The target is a single-stranded DNA-binding protein from Thermoprotei.

Target sequence: MGKEVKIKDLKPGMDNITVKVRVLEASKPKVIQTRKGSRVISEALVGDETGRTRMTLWGRKAGSIKAGEVIRLKKAFVTAFRGVAQLNIGKQGEIVRLDDSEVVASNKIPENSPKAETSRRPYKRMPFKKFGGKGGRRE

Starting minibinder sequence: SYNLDGYSDKELVEIFYFGVNQIKERGAIPSDEEVEILKDARRIFKKNPKFQGQAEVLDFLLD

Nothing here was measured at the bench: all structures and effects on binding are computed predictions.

What happens when the binder has aspartate in place of Lys10 in helix 1, with histidine in place of Gly53 and tyrosine in place of Leu61 in helix 3? Predicted affinity falls sharply, and the parent sequence stays. In the parent, the Gly53 backbone hydrogen-bonds to the target's Asp15, Leu61 rests on its Trp58, and Lys10 only grazes the target. The candidate cannot be placed reliably, so the responsible replacement is unknown.

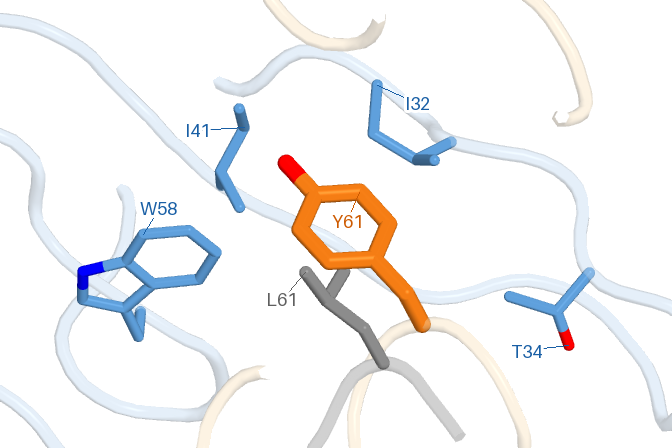
Tyrosine in place of Leu61 near target Ile41 and Trp58, with the old side chain gray, the new one orange and target residues blue. Only one of the repeated predictions is pictured each time, with dashes for its possible hydrogen bonds; the discussion ignores those that don't recur across predictions.

How does helix 1 fare with lysine in place of Glu11 and alanine in place of Ile15? The candidate scores far below the parent sequence and is dropped. Ile15 lies against the target's Met126, Pro127 and Phe128, contacts that alanine loses, and the binder's Glu34 also leaves Phe128. Neither residue at position 11 makes steady contact, so lost hydrophobic packing is the likelier cause, though it is not isolated.

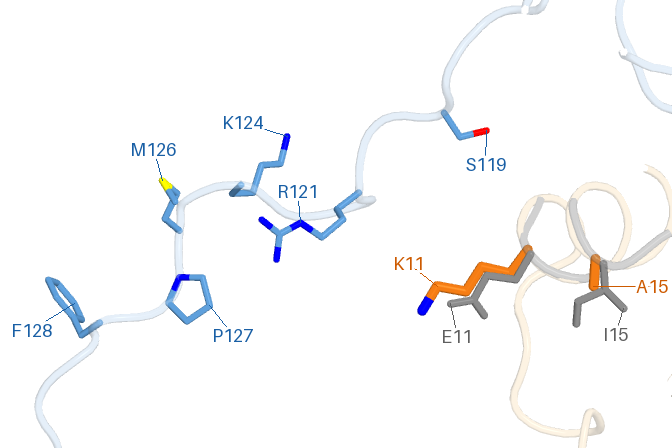
Alanine in place of Ile15 and lysine in place of Glu11, with target Met126, Pro127 and Phe128.

What about asparagine in place of Glu11, with glutamine in place of Ile37 in helix 2? The calculation disfavors the pair, which is discarded. Ile37 touches the target's Pro127 and Phe128, while polar glutamine keeps only Phe128, and the binder's Phe60 loses target Ile41. Position 11 again has no steady partner, suggesting that this greasy patch prefers a nonpolar residue at 37.

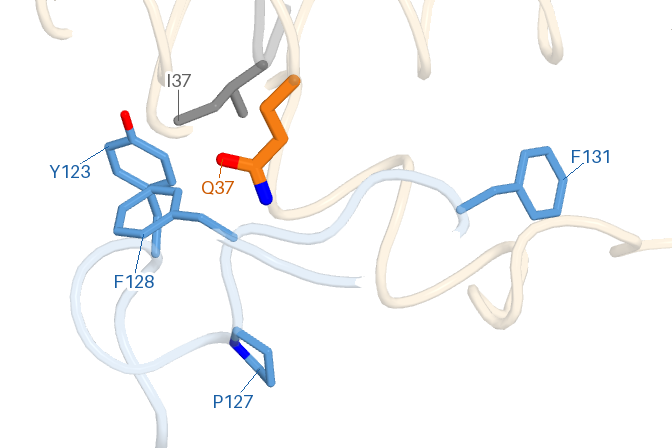
Glutamine in place of Ile37, with target Pro127 and Phe128.

What does asparagine in place of Tyr17 do in helix 1? Predicted affinity is much higher, and this becomes the parent sequence. Tyrosine simply leans on the target's Ala80. Asparagine touches Thr79 as well and hydrogen-bonds to the Ala80 backbone, while the binder's Val13 gains target Pro12 and Gly13. A short polar side chain probably lets the helix settle closer to this strand.

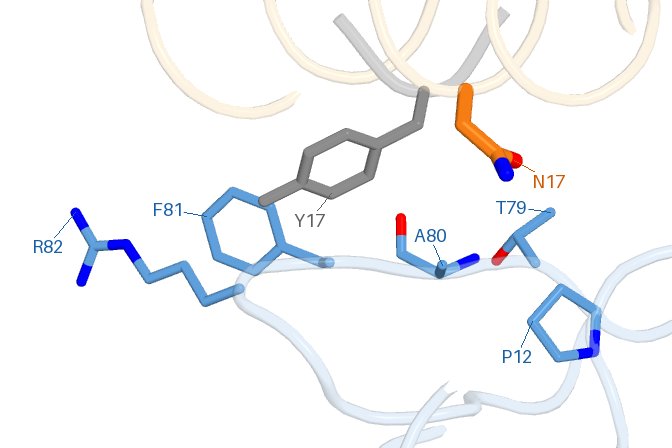
Asparagine in place of Tyr17, with target Thr79 and Ala80.

What follows from serine in place of Glu14 and lysine in place of Glu25 in helix 1, plus histidine in place of Gln54 in helix 3? Predicted affinity rises, and all three are carried forward. Glu25 pairs with the target's Arg54 but sits beside its like-charged Glu43, with which lysine forms a salt bridge. Gln54 makes only glancing contacts, whereas histidine meets target Gly13, Asp15 and Phe77 and hydrogen-bonds to Asp15. Serine loosens the contact with target Tyr123. Positions 25 and 54 both plausibly help, but their effects cannot be separated.

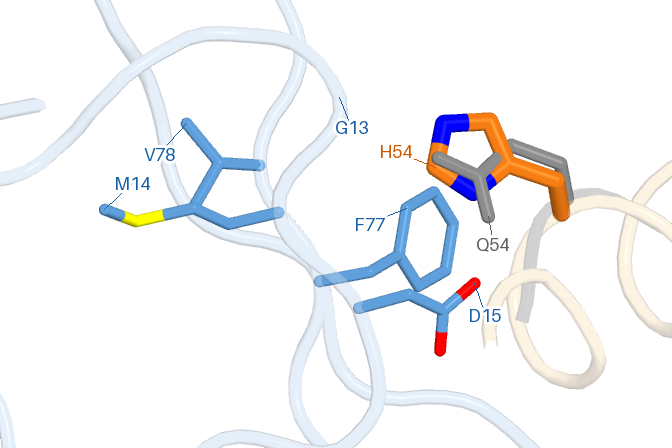
Histidine in place of Gln54, with target Gly13, Asp15 and Phe77.

How does the binder respond to tryptophan in place of Tyr2, near its N-terminus, and aspartate in place of Glu34 in helix 2? Predicted affinity is essentially unchanged, so neither is kept. Tryptophan settles on the target's Pro127, which tyrosine only brushes. The shorter aspartate retains target Phe128, Phe131 and the hydrogen bond to the Gly132 backbone, but loses that to the Phe131 backbone.

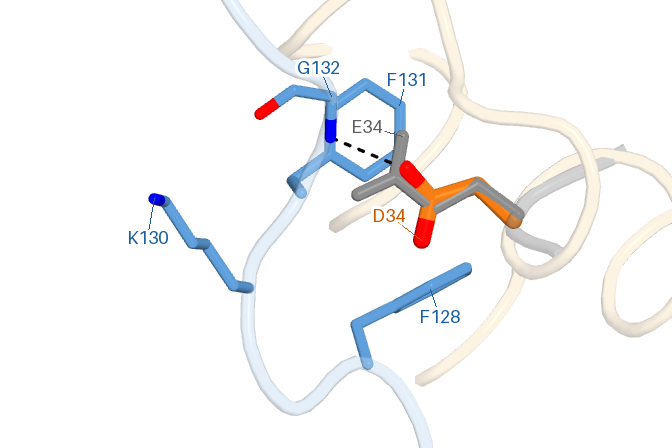
Aspartate in place of Glu34, with target Phe128, Phe131 and Gly132.

What is the effect of isoleucine in place of Ala28, in the loop after helix 1? The candidate scores level with the parent sequence, which stands. Both side chains touch the target's Phe131, and the added bulk finds no new partner.

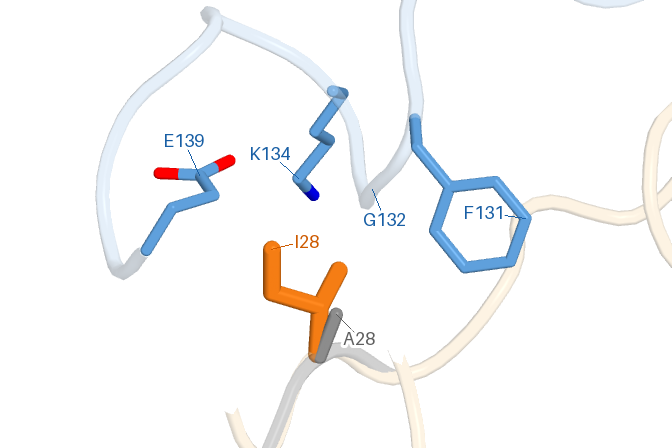
Isoleucine in place of Ala28, beside target Phe131.

What comes of methionine in place of Glu34 and threonine in place of Ile37 in helix 2, with aspartate in place of Leu61 in helix 3? This set is strongly disfavored by the calculation and is dropped. No dependable complex emerges, but chemistry suggests possible causes. Methionine cannot reproduce glutamate's hydrogen bonds to the target backbone, threonine offers Pro127 and Phe128 less nonpolar surface, and aspartate would put a charge against the target's Trp58.

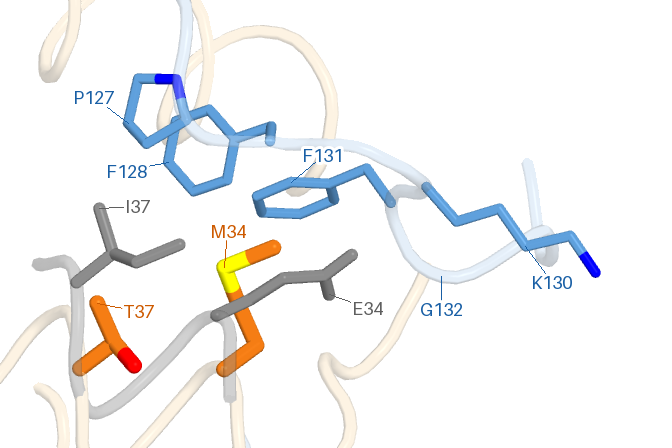
Methionine in place of Glu34 and threonine in place of Ile37, laid onto the parent's pose near target Pro127, Phe128 and Phe131.

Where does the design stand with tyrosine in place of Arg26 in helix 1 and alanine in place of Val57 in helix 3? It scores above the parent sequence and succeeds it. Arg26 scarcely reaches the target, while tyrosine lies against its Phe81 and Arg137 and hydrogen-bonds to its Arg82. An uncharged ring may suit these basic neighbors better. Alanine keeps valine's contacts with target Trp58 and Phe77, and the binder's Phe60 gains target Ile41, so either replacement could contribute.

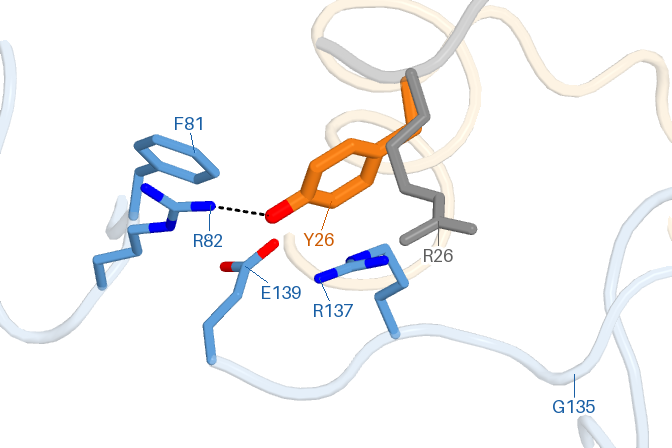
Tyrosine in place of Arg26, with target Phe81, Arg82 and Arg137.

What results from alanine in place of Phe18 and valine in place of Lys24 in helix 1, together with isoleucine in place of Ala28? Predicted affinity hardly moves, and the parent sequence remains. The binder shifts, and position 18 trades the target's Met126 and Phe128 for Tyr123. Valine keeps target Trp58 but loses Ile41 and the hydrogen bond to Thr56, and position 28 leaves Phe131. A new hydrogen bond from the binder's Lys25 to target Gln86 may partly compensate.

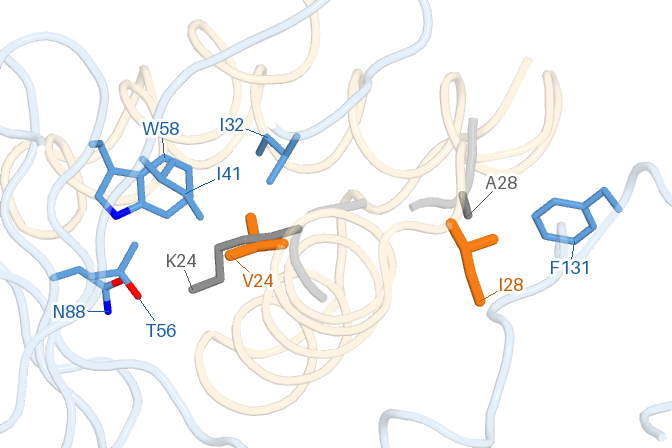
Valine in place of Lys24 and isoleucine in place of Ala28, with target Thr56, Trp58 and Phe131.

And valine in place of Lys24 on its own? The calculation has no real preference, and it is not adopted. Valine again keeps only the target's Trp58, while the binder's Lys10 gains a salt bridge to target Glu117. Lysine's bond to Thr56 appears dispensable.

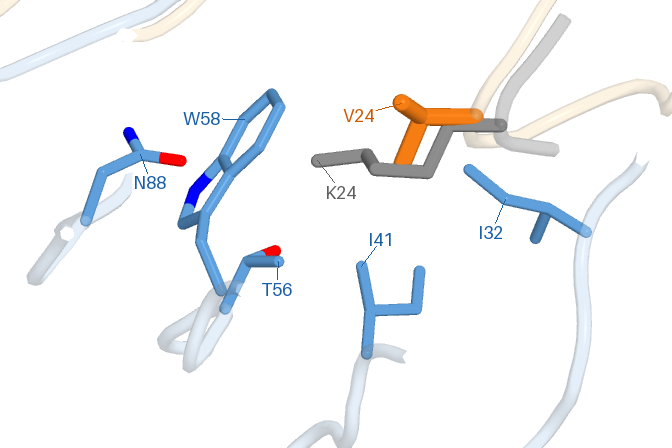
Valine in place of Lys24, with target Ile41, Thr56 and Trp58.

How does aspartate in place of Asn17 compare? Predicted affinity holds steady, and asparagine stays. Aspartate preserves the contacts with the target's Thr79 and Ala80, including the backbone hydrogen bond. Size and hydrogen bonding seem to matter more here than charge.

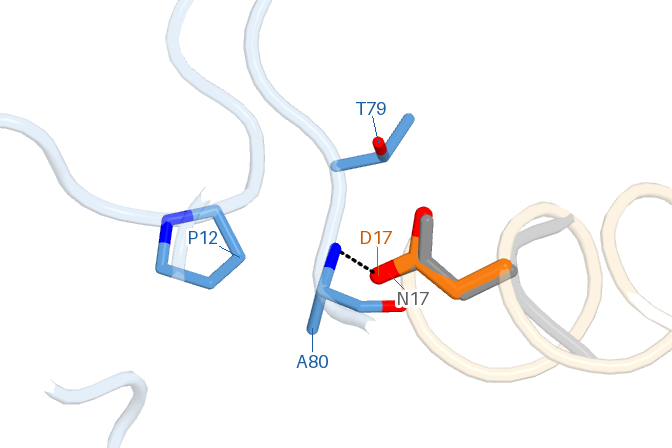
Aspartate in place of Asn17, with target Thr79 and Ala80.

What happens with alanine in place of Phe18, plus asparagine in place of Gly53 and serine in place of Asp59 in helix 3? The candidate scores about even with the parent sequence and is set aside. The binder shifts, and position 18 loses the target's Met126 and Phe128. Asparagine adds a hydrogen bond to target Asp15 and touches Phe77, perhaps offsetting that loss. Position 59 has no steady partner either way.

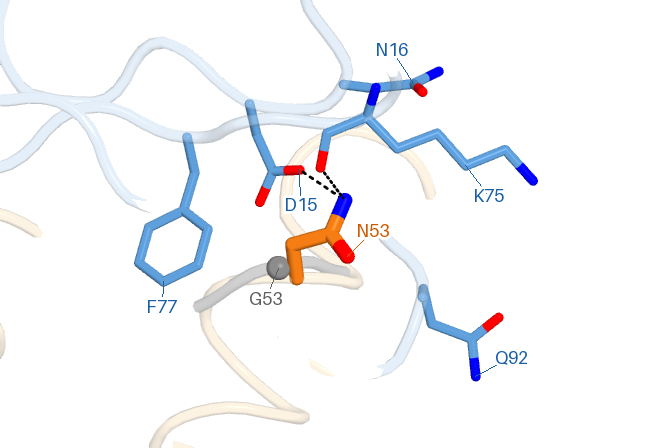
Asparagine in place of Gly53, with target Asp15 and Phe77.

What does asparagine in place of Ile29 do in the loop after helix 1? Predicted affinity is much the same, so isoleucine remains. Ile29 lies along the target's Gln33, Thr34 and Arg35, whereas asparagine only skims Arg35 and Gly132. That packing apparently contributes little.

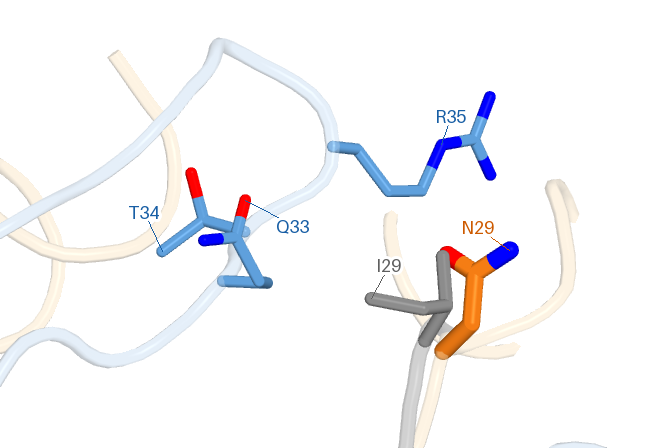
Asparagine in place of Ile29, with target Gln33, Thr34 and Arg35.

How does helix 3 take histidine in place of Phe60? Predicted affinity is far lower, and phenylalanine is retained. Phe60 nestles among the target's Arg39, Ile41, Trp58 and Gly59. Histidine keeps Arg39 and Trp58 and adds a hydrogen bond to the Val40 backbone, but loses Ile41 and Gly59. The binder's Ile29 and Pro30 also stop packing against target Arg35. The smaller, more polar ring probably fills this hydrophobic site poorly.

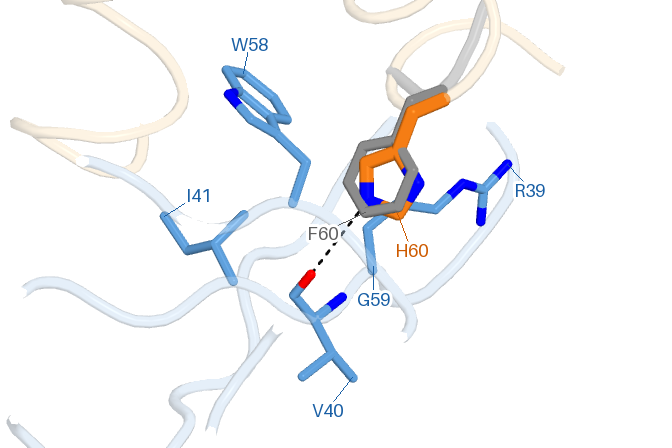
Histidine in place of Phe60, with target Arg39, Val40, Ile41 and Trp58.

What does isoleucine in place of Ala28 do alone, now that the parent sequence carries Tyr26 and Ala57? The two designs score alike, and alanine stays. The binder shifts and position 28 loses the target's Phe131, while the binder's Lys24 and Lys25 gain hydrogen bonds to target Asn88 and Gln86, respectively. These changes may cancel out.

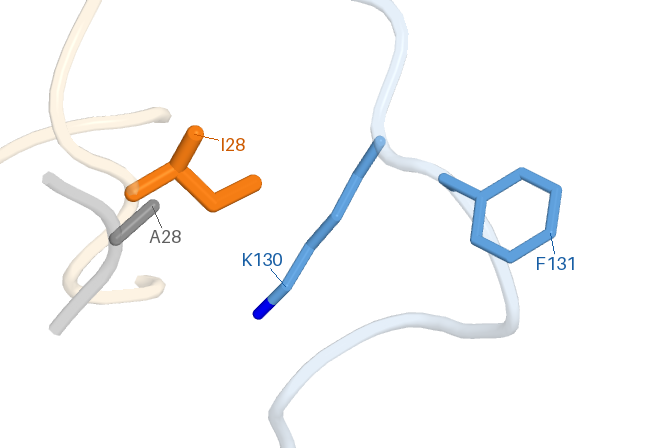
Isoleucine in place of Ala28, with target Lys130 and Phe131.

What about tyrosine in place of Lys25, isoleucine in place of Tyr26 and methionine in place of His54? Predicted affinity falls, and none is kept. Position 25 exchanges its salt bridge with the target's Glu43 for a hydrogen bond to Gln86. Isoleucine loses target Phe81, Arg82 and Arg137, and methionine lacks histidine's side-chain hydrogen bond to Asp15. Any of these losses could be responsible.

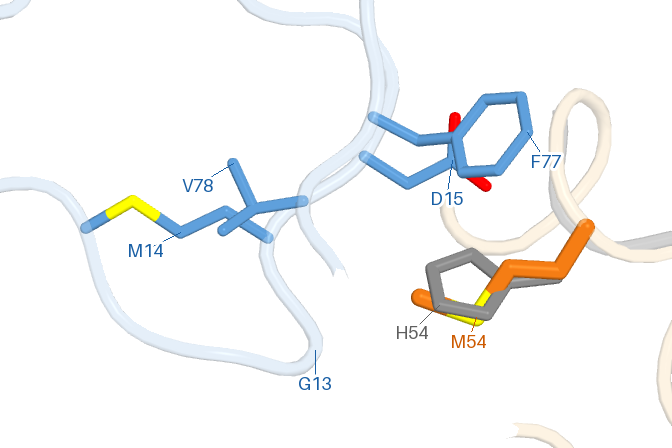
Methionine in place of His54, with target Gly13, Asp15 and Phe77.

The best design carries Ser14, Asn17, Lys25, Tyr26, His54 and Ala57. Its predicted affinity is far higher than the starting design's, and its interface is modelled with confidence.

Final sequence: SYNLDGYSDKELVSIFNFGVNQIKKYGAIPSDEEVEILKDARRIFKKNPKFQGHAEALDFLLD

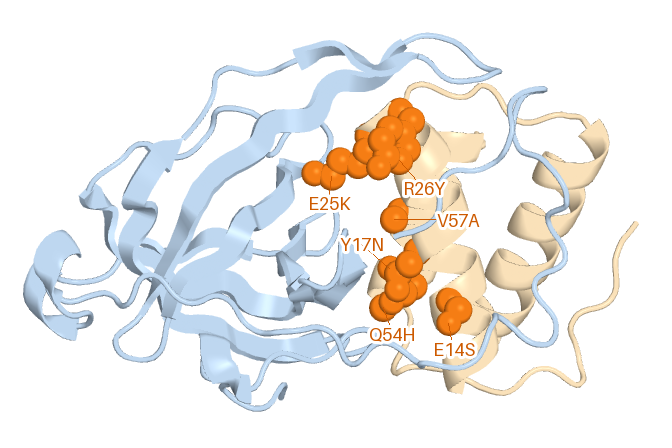
The final complex, with the target pale blue, the binder pale orange and the side chains that differ from the start as orange spheres.

The clearest preferences in the predictions are for phenylalanine at binder position 60, against the target's Ile41 and Trp58, and a short hydrogen-bonding residue at 17, beside its Ala80 backbone. Combined replacements also point to nonpolar side chains at 15 and 37 for target Pro127 and Phe128, a positive charge at 25 for Glu43, tyrosine at 26 for Phe81 and Arg82, and histidine at 54 for Asp15. Positions 18, 24, 28 and 29 tolerate the changes tried. The calculation disfavors histidine at 60, bulky tyrosine at 17 and, less certainly, small or polar residues at 15 and 37. Leu61 is best left on target Trp58, although its replacements are only ever tested alongside others.